A binding site built mostly from helices offers few free backbone groups, so a partner has to be recognized largely through side chains. Here those side chains are mixed: hydrocarbon surfaces lie among amides, hydroxyls and charges, and covering the former without stranding the latter is the chemical problem. The target is TsaB from Leptospira, the dimerization subunit of the tRNA threonylcarbamoyltransferase complex.

Target sequence: MKVLFFDATQDWIHVSATILSSEKPGESIYEFKEYCPKESSFRLVEEIQKALQSTGWGKPDRIFVLTGPGSFTGIRITVTTARNLSQLWQIPCLGMDTIEAYCKYFSQTKNKKSTFVCLDGKQKKHYFGHLTEGNYSGTFDWTSAKIEEYLKNLQKEDVCFVYSGETNVQFYKEMIKIEETLPESMPILETKKDTILRADLKTSNYSLLLPNYIRGTYLETNTA

Starting minibinder, 63 residues: MSEERLRRIVRVIRRLVREFLGEDVDDDEDFEDFIEEYRDDDDDDNNEGRRFIRKMLRLIMDV

Predicted complex (target, then binder):
């Protein structure tokens, strides 16, 4: 099954083309990822075009995207592109919370009991969540102070702490600046493999793919 | 090109124009003029919404 993955919800662009099957590990055919602040949303469509040209795919069988939280423009461009290509190609499209995706990615690749993800949300806030022994916390939009207070009540051993931008959190042994170690798409896609393979136009129609703006109080009126 | 595929392209373009430019291109003449304008490769356009629509149109027409 041909899966086109993309994301521009953060300060990096990520486009991949992967073959998923029920019986074998996923096979990456194309992977492009680059830290490009302020440019990621504007380059997304061009990088998708390059991926399709490189693979020779006329169209994928599925579209899978990260829906946010993240920058307003990045989320809007990512989700709008996914919805419109899904409608054009008449194929299912699916999404995943960005923080949950990275929690699952780093939990799997670093083999820690707990994985924390703390991405820069601007305005002195962060998008934050964690995965502990398979249990995802949910995604929060918190100040640094609230995150630090929350962390005081949690175990500090066997933890991977993933961040973007700057952080005051310095007491974990495994600290990862995500911009320096951008995730691969395949481990993220594998966490949703069964859902992706079973998707159809009734359960994963383009109209069901929703942006995750988390800070909804300043969202513009929906033009749907 | 199939008539159904053309109808989907028109629908996508009209939605993008409304969403990113605040314009409505319901007339066939306006739509044809709009498409002809976007066939030019002009990456120095100051309007970010027009730039995005150009890139989407190029992608859609390539497929």
């Amino acid at each position: 099954m041909k899966v086109l993955f993309f994301d521009a919800t953060q300060d990096w662009i990520h486009v991949s083309a992967t073959i998923l099957s029920s019986e074998k590990p996923g096979e990456s055919i194309y992977e492009f990822k680059e830290y490009c602040p302020k440019e990621s949303s504007f380059r997304l469509v061009e990088e998708i075009q390059k991926a399709l040209q490189s693979t020779g795919w006329g169209k994928p069988d599925r579209i899978f995207v990260l829906t946010g939280p993240g920058s307003f423009t990045g989320i809007r461009i990512t989700v709008t592109t996914a919805r419109n290509l899904s409608q054009l190609w008449q194929i299912p499209c699916l999404g995943m919370d960005t923080i949950e995706a990275y929690c699952k990615y780093f939990s799997q690749t670093k083999n820690k009991k707990s994985t924390f993800v703390c991405l820069d949300g601007k305005q002195k806030k962060h998008y934050f969540g964690h995965l502990t022994e398979g249990n995802y916390s949910g995604t929060f939009d918190w100040t640094s102070a609230k995150i630090e207070e929350y962390l005081k009540n949690l175990q500090k051993e066997d933890v991977c702490f993933v961040y973007s931008g700057e952080t005051n959190v310095q007491f974990y042994k495994e600290m990862i600046k995500i911009e320096e170690t951008l995730p691969e798409s395949m481990p993220i896609l594998e966490t949703k493999k069964d859902t992706i393979l079973r998707a159809d136009l009734k359960t994963s129609n383009y109209s069901l793919l929703l942006p995750n703006y988390i800070r909804g109080t300043y969202l513009e009126t929906n033009t749907a | 090109m199939s008539e159904e595929r053309l109808r989907r392209i028109v629908r996508v373009i009209r939605r993008l124009v409304r969403e990113f430019l605040g314009e409505d291109v319901d007339d066939d003449e306006d739509f044809e003029d709009f498409i002809e304008e976007y066939r030019d490769d002009d990456d120095d356009d100051n309007n970010e919404g027009r730039r995005f629509i150009r890139k989407m149109l190029r992608l859609i027409m390539d497929v």

All structures here are computed models of the target and binder together, and every outcome is a prediction drawn from them, with nothing measured.

The binder presents helices 1 and 3. Helix 1 runs along the target from Gln90 and Leu88 to Arg76, while helix 3 runs from the target's Phe42 and Val45 toward Trp89. Each round makes a mutation in the running best, initially the starting design.

We begin with R15M, in helix 1, and the predicted strength of binding persists. The binder's Arg15 hydrogen-bonds to the target's Asn84 and Gln87, whereas methionine only grazes those residues and Tyr206. Elsewhere, the binder's Met56 shifts from the target's Val45 to Thr81. The arginine's hydrogen bonds appear dispensable, perhaps because water can replace them. The running best is unchanged.

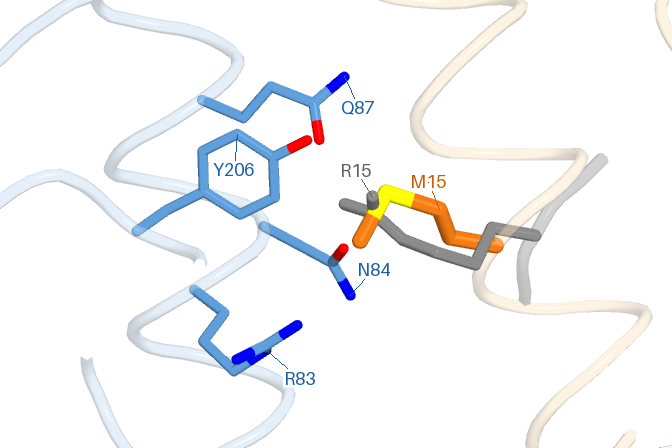
R15M near the target's Arg83, Asn84, Gln87 and Tyr206, with the old side chain gray, the new one orange and target residues blue. Each close-up shows one of several predicted models, with close polar atoms joined by dashes; a bond that most other predictions lack is treated as absent in the text.

Within the binder, the R15Y change does not appreciably alter predicted affinity either, and it is not adopted. Tyrosine gives up the same hydrogen bonds and rests against the target's Thr80. The binder's Arg8 loses its bond to the backbone of target Leu88 but meets Gln87, and binder Val12 picks up Leu88. Position 15 seems to accept quite different chemistries.

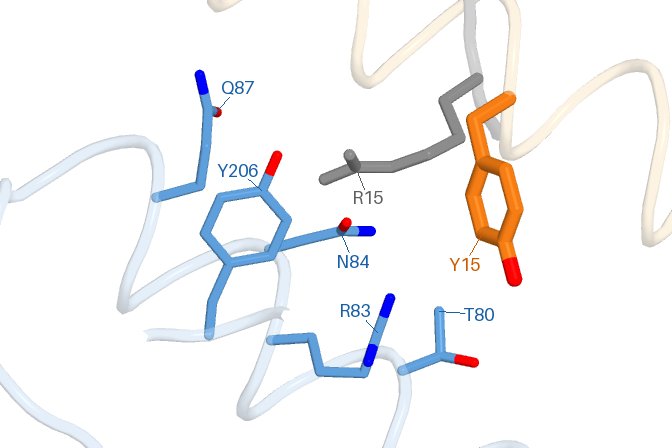
R15Y with the target's Thr80, Arg83, Asn84, Gln87 and Tyr206.

The neighboring mutation L16I seems, in the prediction, to hurt binding. Leu16 makes only glancing contact with the target's Thr80 and Asn84, and the isoleucine variant yields no dependable bound structure. So little contact does not explain the result. Isoleucine branches closer to the backbone, which might disturb the helix or its packing within the binder.

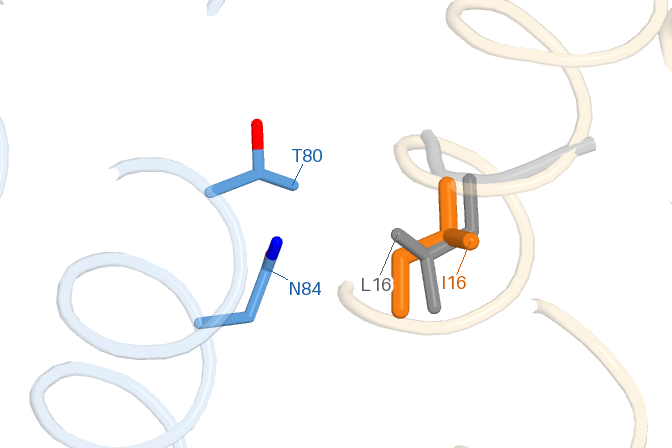
L16I beside the target's Thr80 and Asn84.

With L16K in place, predicted binding falls. Lysine brings a charge where leucine lightly brushed the target, and again the complex is uncertain. Since a hydrophobic isomer and a charged residue both do worse, leucine's particular shape may be what matters. Leu16 stays.

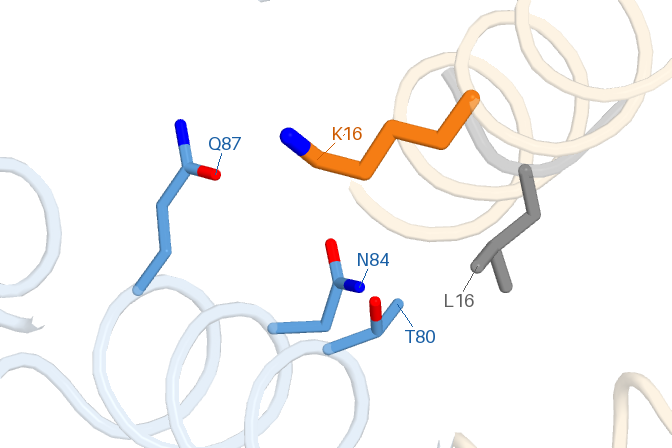
L16K, laid onto the earlier design's pose, with the target's Thr80, Asn84 and Gln87.

Further along helix 1, computed binding strength for the E19A variant seems lower than for the running best. Glu19 engages the target's Arg76 through a backbone hydrogen bond and a side-chain salt bridge. Alanine has no carboxylate for that bridge, and the variant cannot be placed reliably on the target.

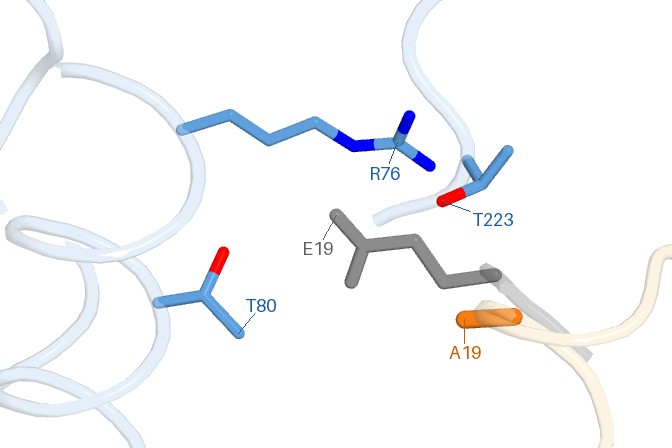
E19A, superimposed on the earlier design's pose, with the target's Arg76, Thr80 and Thr223.

For the E19Q variant, the predicted strength of binding shrinks. Glutamine preserves glutamate's length and can form hydrogen bonds, but it is neutral. This complex is also poorly defined, which suggests that size and polarity cannot substitute for a negative charge opposite the target's Arg76.

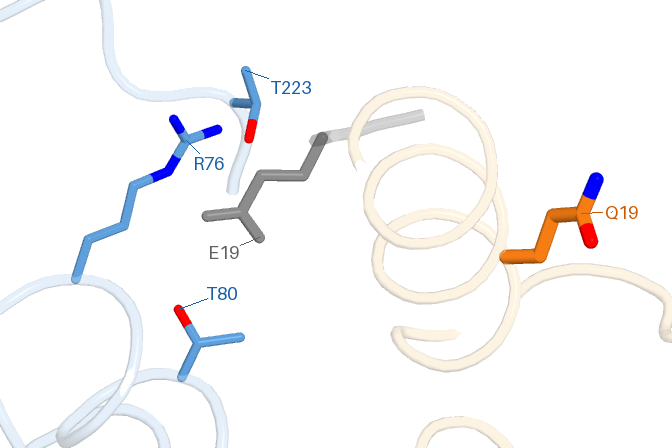
E19Q, set onto the earlier design's pose, near the target's Arg76, Thr80 and Thr223.

In the binder's helix 3, the F52I change decreases predicted affinity. Phe52 lays its ring against the target's Val45 and Ile77, a natural match of nonpolar surfaces. Isoleucine is hydrophobic too, but shorter, and no trustworthy binding arrangement emerges. It plausibly leaves space unfilled.

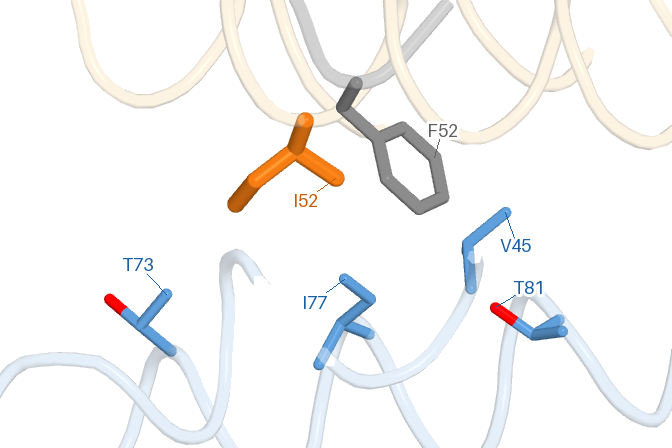
F52I among the target's Val45, Thr73, Ile77 and Thr81.

F52L is expected to hurt binding. Leucine moves the branch outward, closer to phenylalanine's geometry, yet the model again fails to settle on a complex. Both aliphatic replacements lack the ring's bulk and flat face, which the target's Val45 and Ile77 appear to prefer. Phe52 is retained.

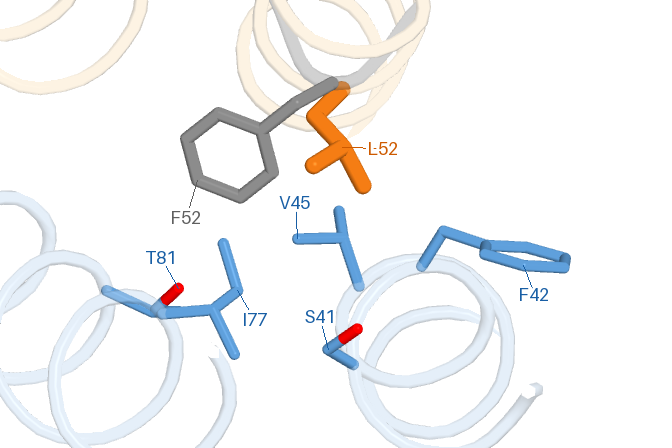
F52L with the target's Ser41, Phe42, Val45, Ile77 and Thr81.

Back in helix 1, with E19R in place, modelled binding falls. A positive group replaces the acid that paired with the target's Arg76, and the position of the binder becomes uncertain. Repulsion may contribute, but the explanation that fits alanine, glutamine and arginine alike is loss of the carboxylate. The running best is still the starting design.

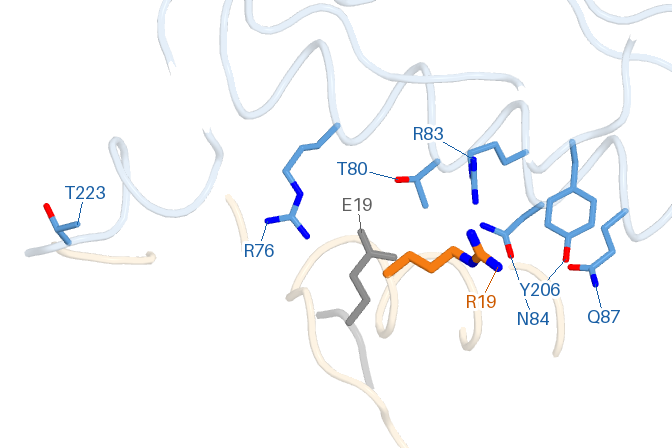
E19R with the target's Arg76, Thr80, Arg83, Asn84, Gln87, Tyr206 and Thr223.

At the binder's C-terminus, predicted binding strength for the V63I variant seems higher than for the running best. Valine and isoleucine both sit against the target's Trp89, and the binder's Val12 now also touches target Gln87. The extra carbon probably covers the indole ring more fully. V63I is carried forward.

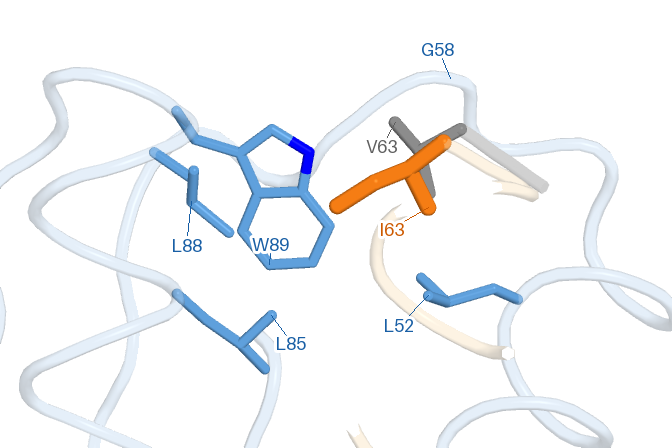
V63I near the target's Leu52, Gly58, Leu85, Leu88 and Trp89.

For the F20W variant, changed in helix 1, the computed strength of binding grows. Tryptophan keeps phenylalanine's partners on the target: Arg76, Ile77 and Thr80. A broader ring can bury more of the same patch, and aromatic faces pair well with arginine, so the gain plausibly comes from fuller coverage. Trp20 joins Ile63 in the running best.

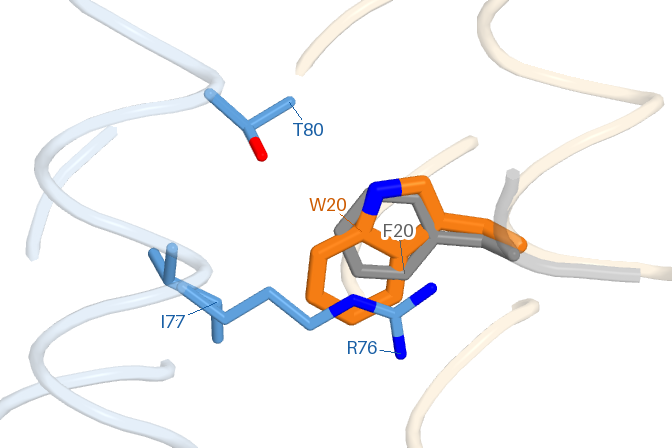
F20W against the target's Arg76, Ile77 and Thr80.

Within a loop of the binder, the D43P change increases predicted affinity. Neither aspartate nor proline holds a lasting contact with the target, so the interface does not account for this. Proline may stiffen the loop, or removing a charge may ease repulsion within its run of aspartates. The mutation is kept.

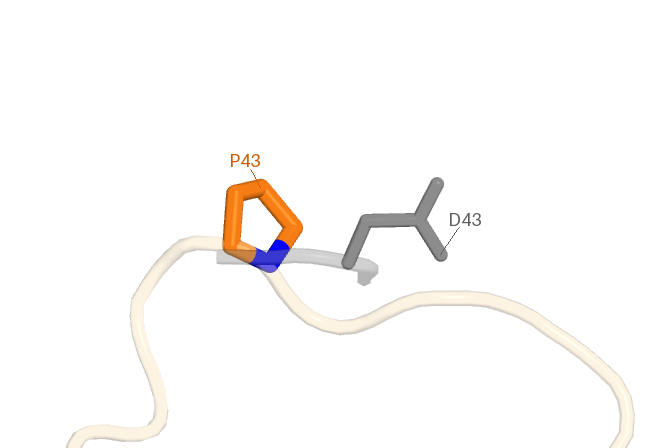
D43P, with no target residue close enough to be drawn.

M56Q, in helix 3, is predicted to hurt binding greatly. In the running best, Met56 lies against the target's Val45 and Thr81; glutamine instead hydrogen-bonds to Thr81 and Asn84. The binder's Glu48 and Phe52 lose their respective contacts with target Phe42 and Val45, and its Arg51 loses a salt bridge to target Glu39. In helix 1, Arg8 and Arg15 gain packing on the target's Leu88 and Tyr206, but Arg15 also nears the like-charged Arg83 of the target. The new hydrogen bonds apparently cannot repay the cost of burying an amide and loosening helix 3. Met56 stays.

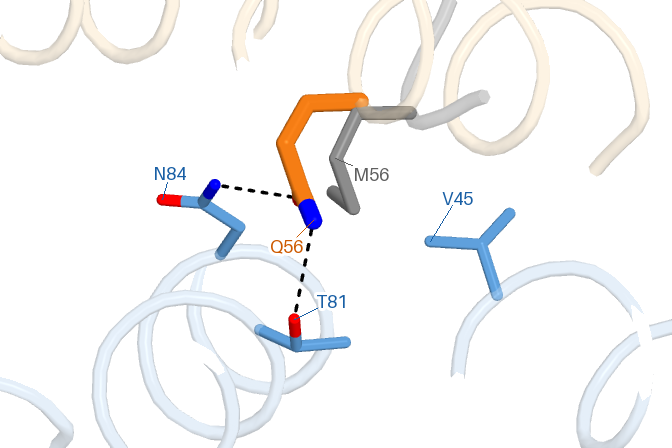
M56Q with the target's Val45, Thr81 and Asn84.

With V12I in helix 1, predicted binding rises. Isoleucine retains valine's contacts with the target's Asn84, Gln87 and Leu88. Around it, the binder's Arg5 and Ile63 now reach Leu88, and its Arg8 gains a hydrogen bond to the backbone of Gln87. A little more bulk seems to improve the fit of this whole region, and the variant becomes the running best.

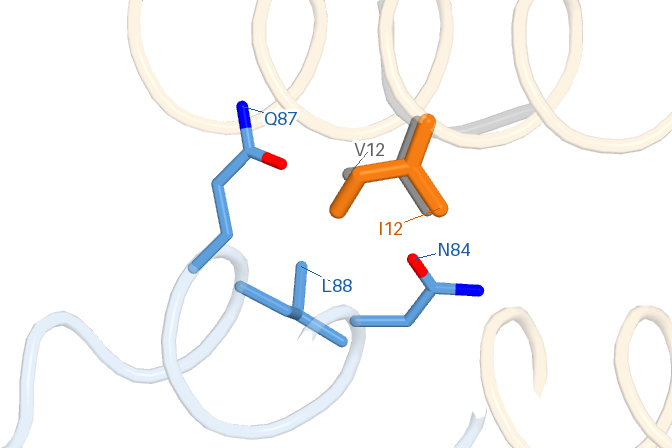
V12I against the target's Asn84, Gln87 and Leu88.

Predicted binding strength for the K55F variant, in helix 3, seems far lower than for the running best. Lys55 lays its hydrocarbon chain along the target's Val45 and Glu46 and forms a salt bridge with Glu46. Phenylalanine keeps only the Val45 contact. Taking away the acid's partner is the likely cost, and Lys55 is retained.

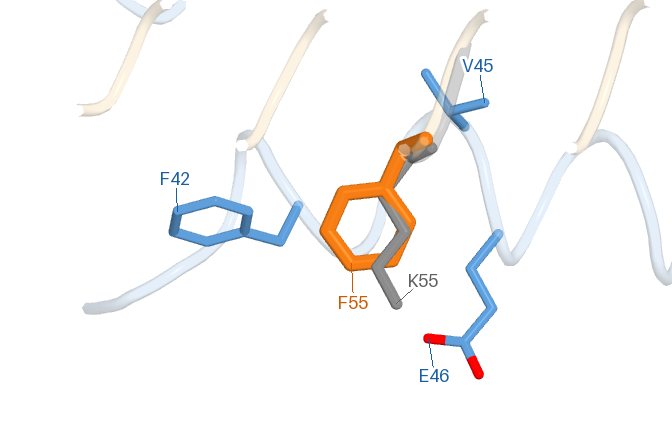
K55F near the target's Phe42, Val45 and Glu46.

The overall best design combines V63I, F20W, D43P and V12I. It is predicted to bind far better than the start, with a confidently modelled interface.

Final sequence: MSEERLRRIVRIIRRLVREWLGEDVDDDEDFEDFIEEYRDDDPDDNNEGRRFIRKMLRLIMDI

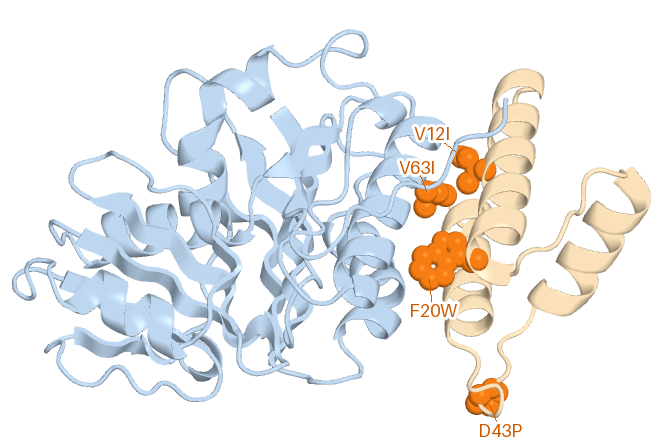
The whole final complex, with the target pale blue, the binder pale orange and side chains that differ from the start as orange spheres.

The predictions favor a well-filled nonpolar interface with specific charges beside it. Binder positions 12 and 63 prefer isoleucine to valine around the target's Leu88 and Trp89, where the binder's untested Ile9 and Ile60 also meet Leu88. Aromatic rings suit the target's Ile77 and its neighbors, with tryptophan at binder position 20 and phenylalanine at 52. Position 56 prefers nonpolar methionine to glutamine, position 16 prefers leucine, and proline is favored at loop position 43.

Among the charges, the models favor the binder's Lys55 opposite target Glu46, and its Glu19 opposite target Arg76, although the final model shows Glu19 holding only its backbone hydrogen bond. Position 15 is comparatively permissive. The changes to avoid, on these predictions, are neutralizing or reversing the charge at 19, trading Lys55 for a nonpolar ring, shrinking the ring at 52, putting isoleucine or lysine at 16, and exchanging nonpolar packing at 56 for hydrogen bonds.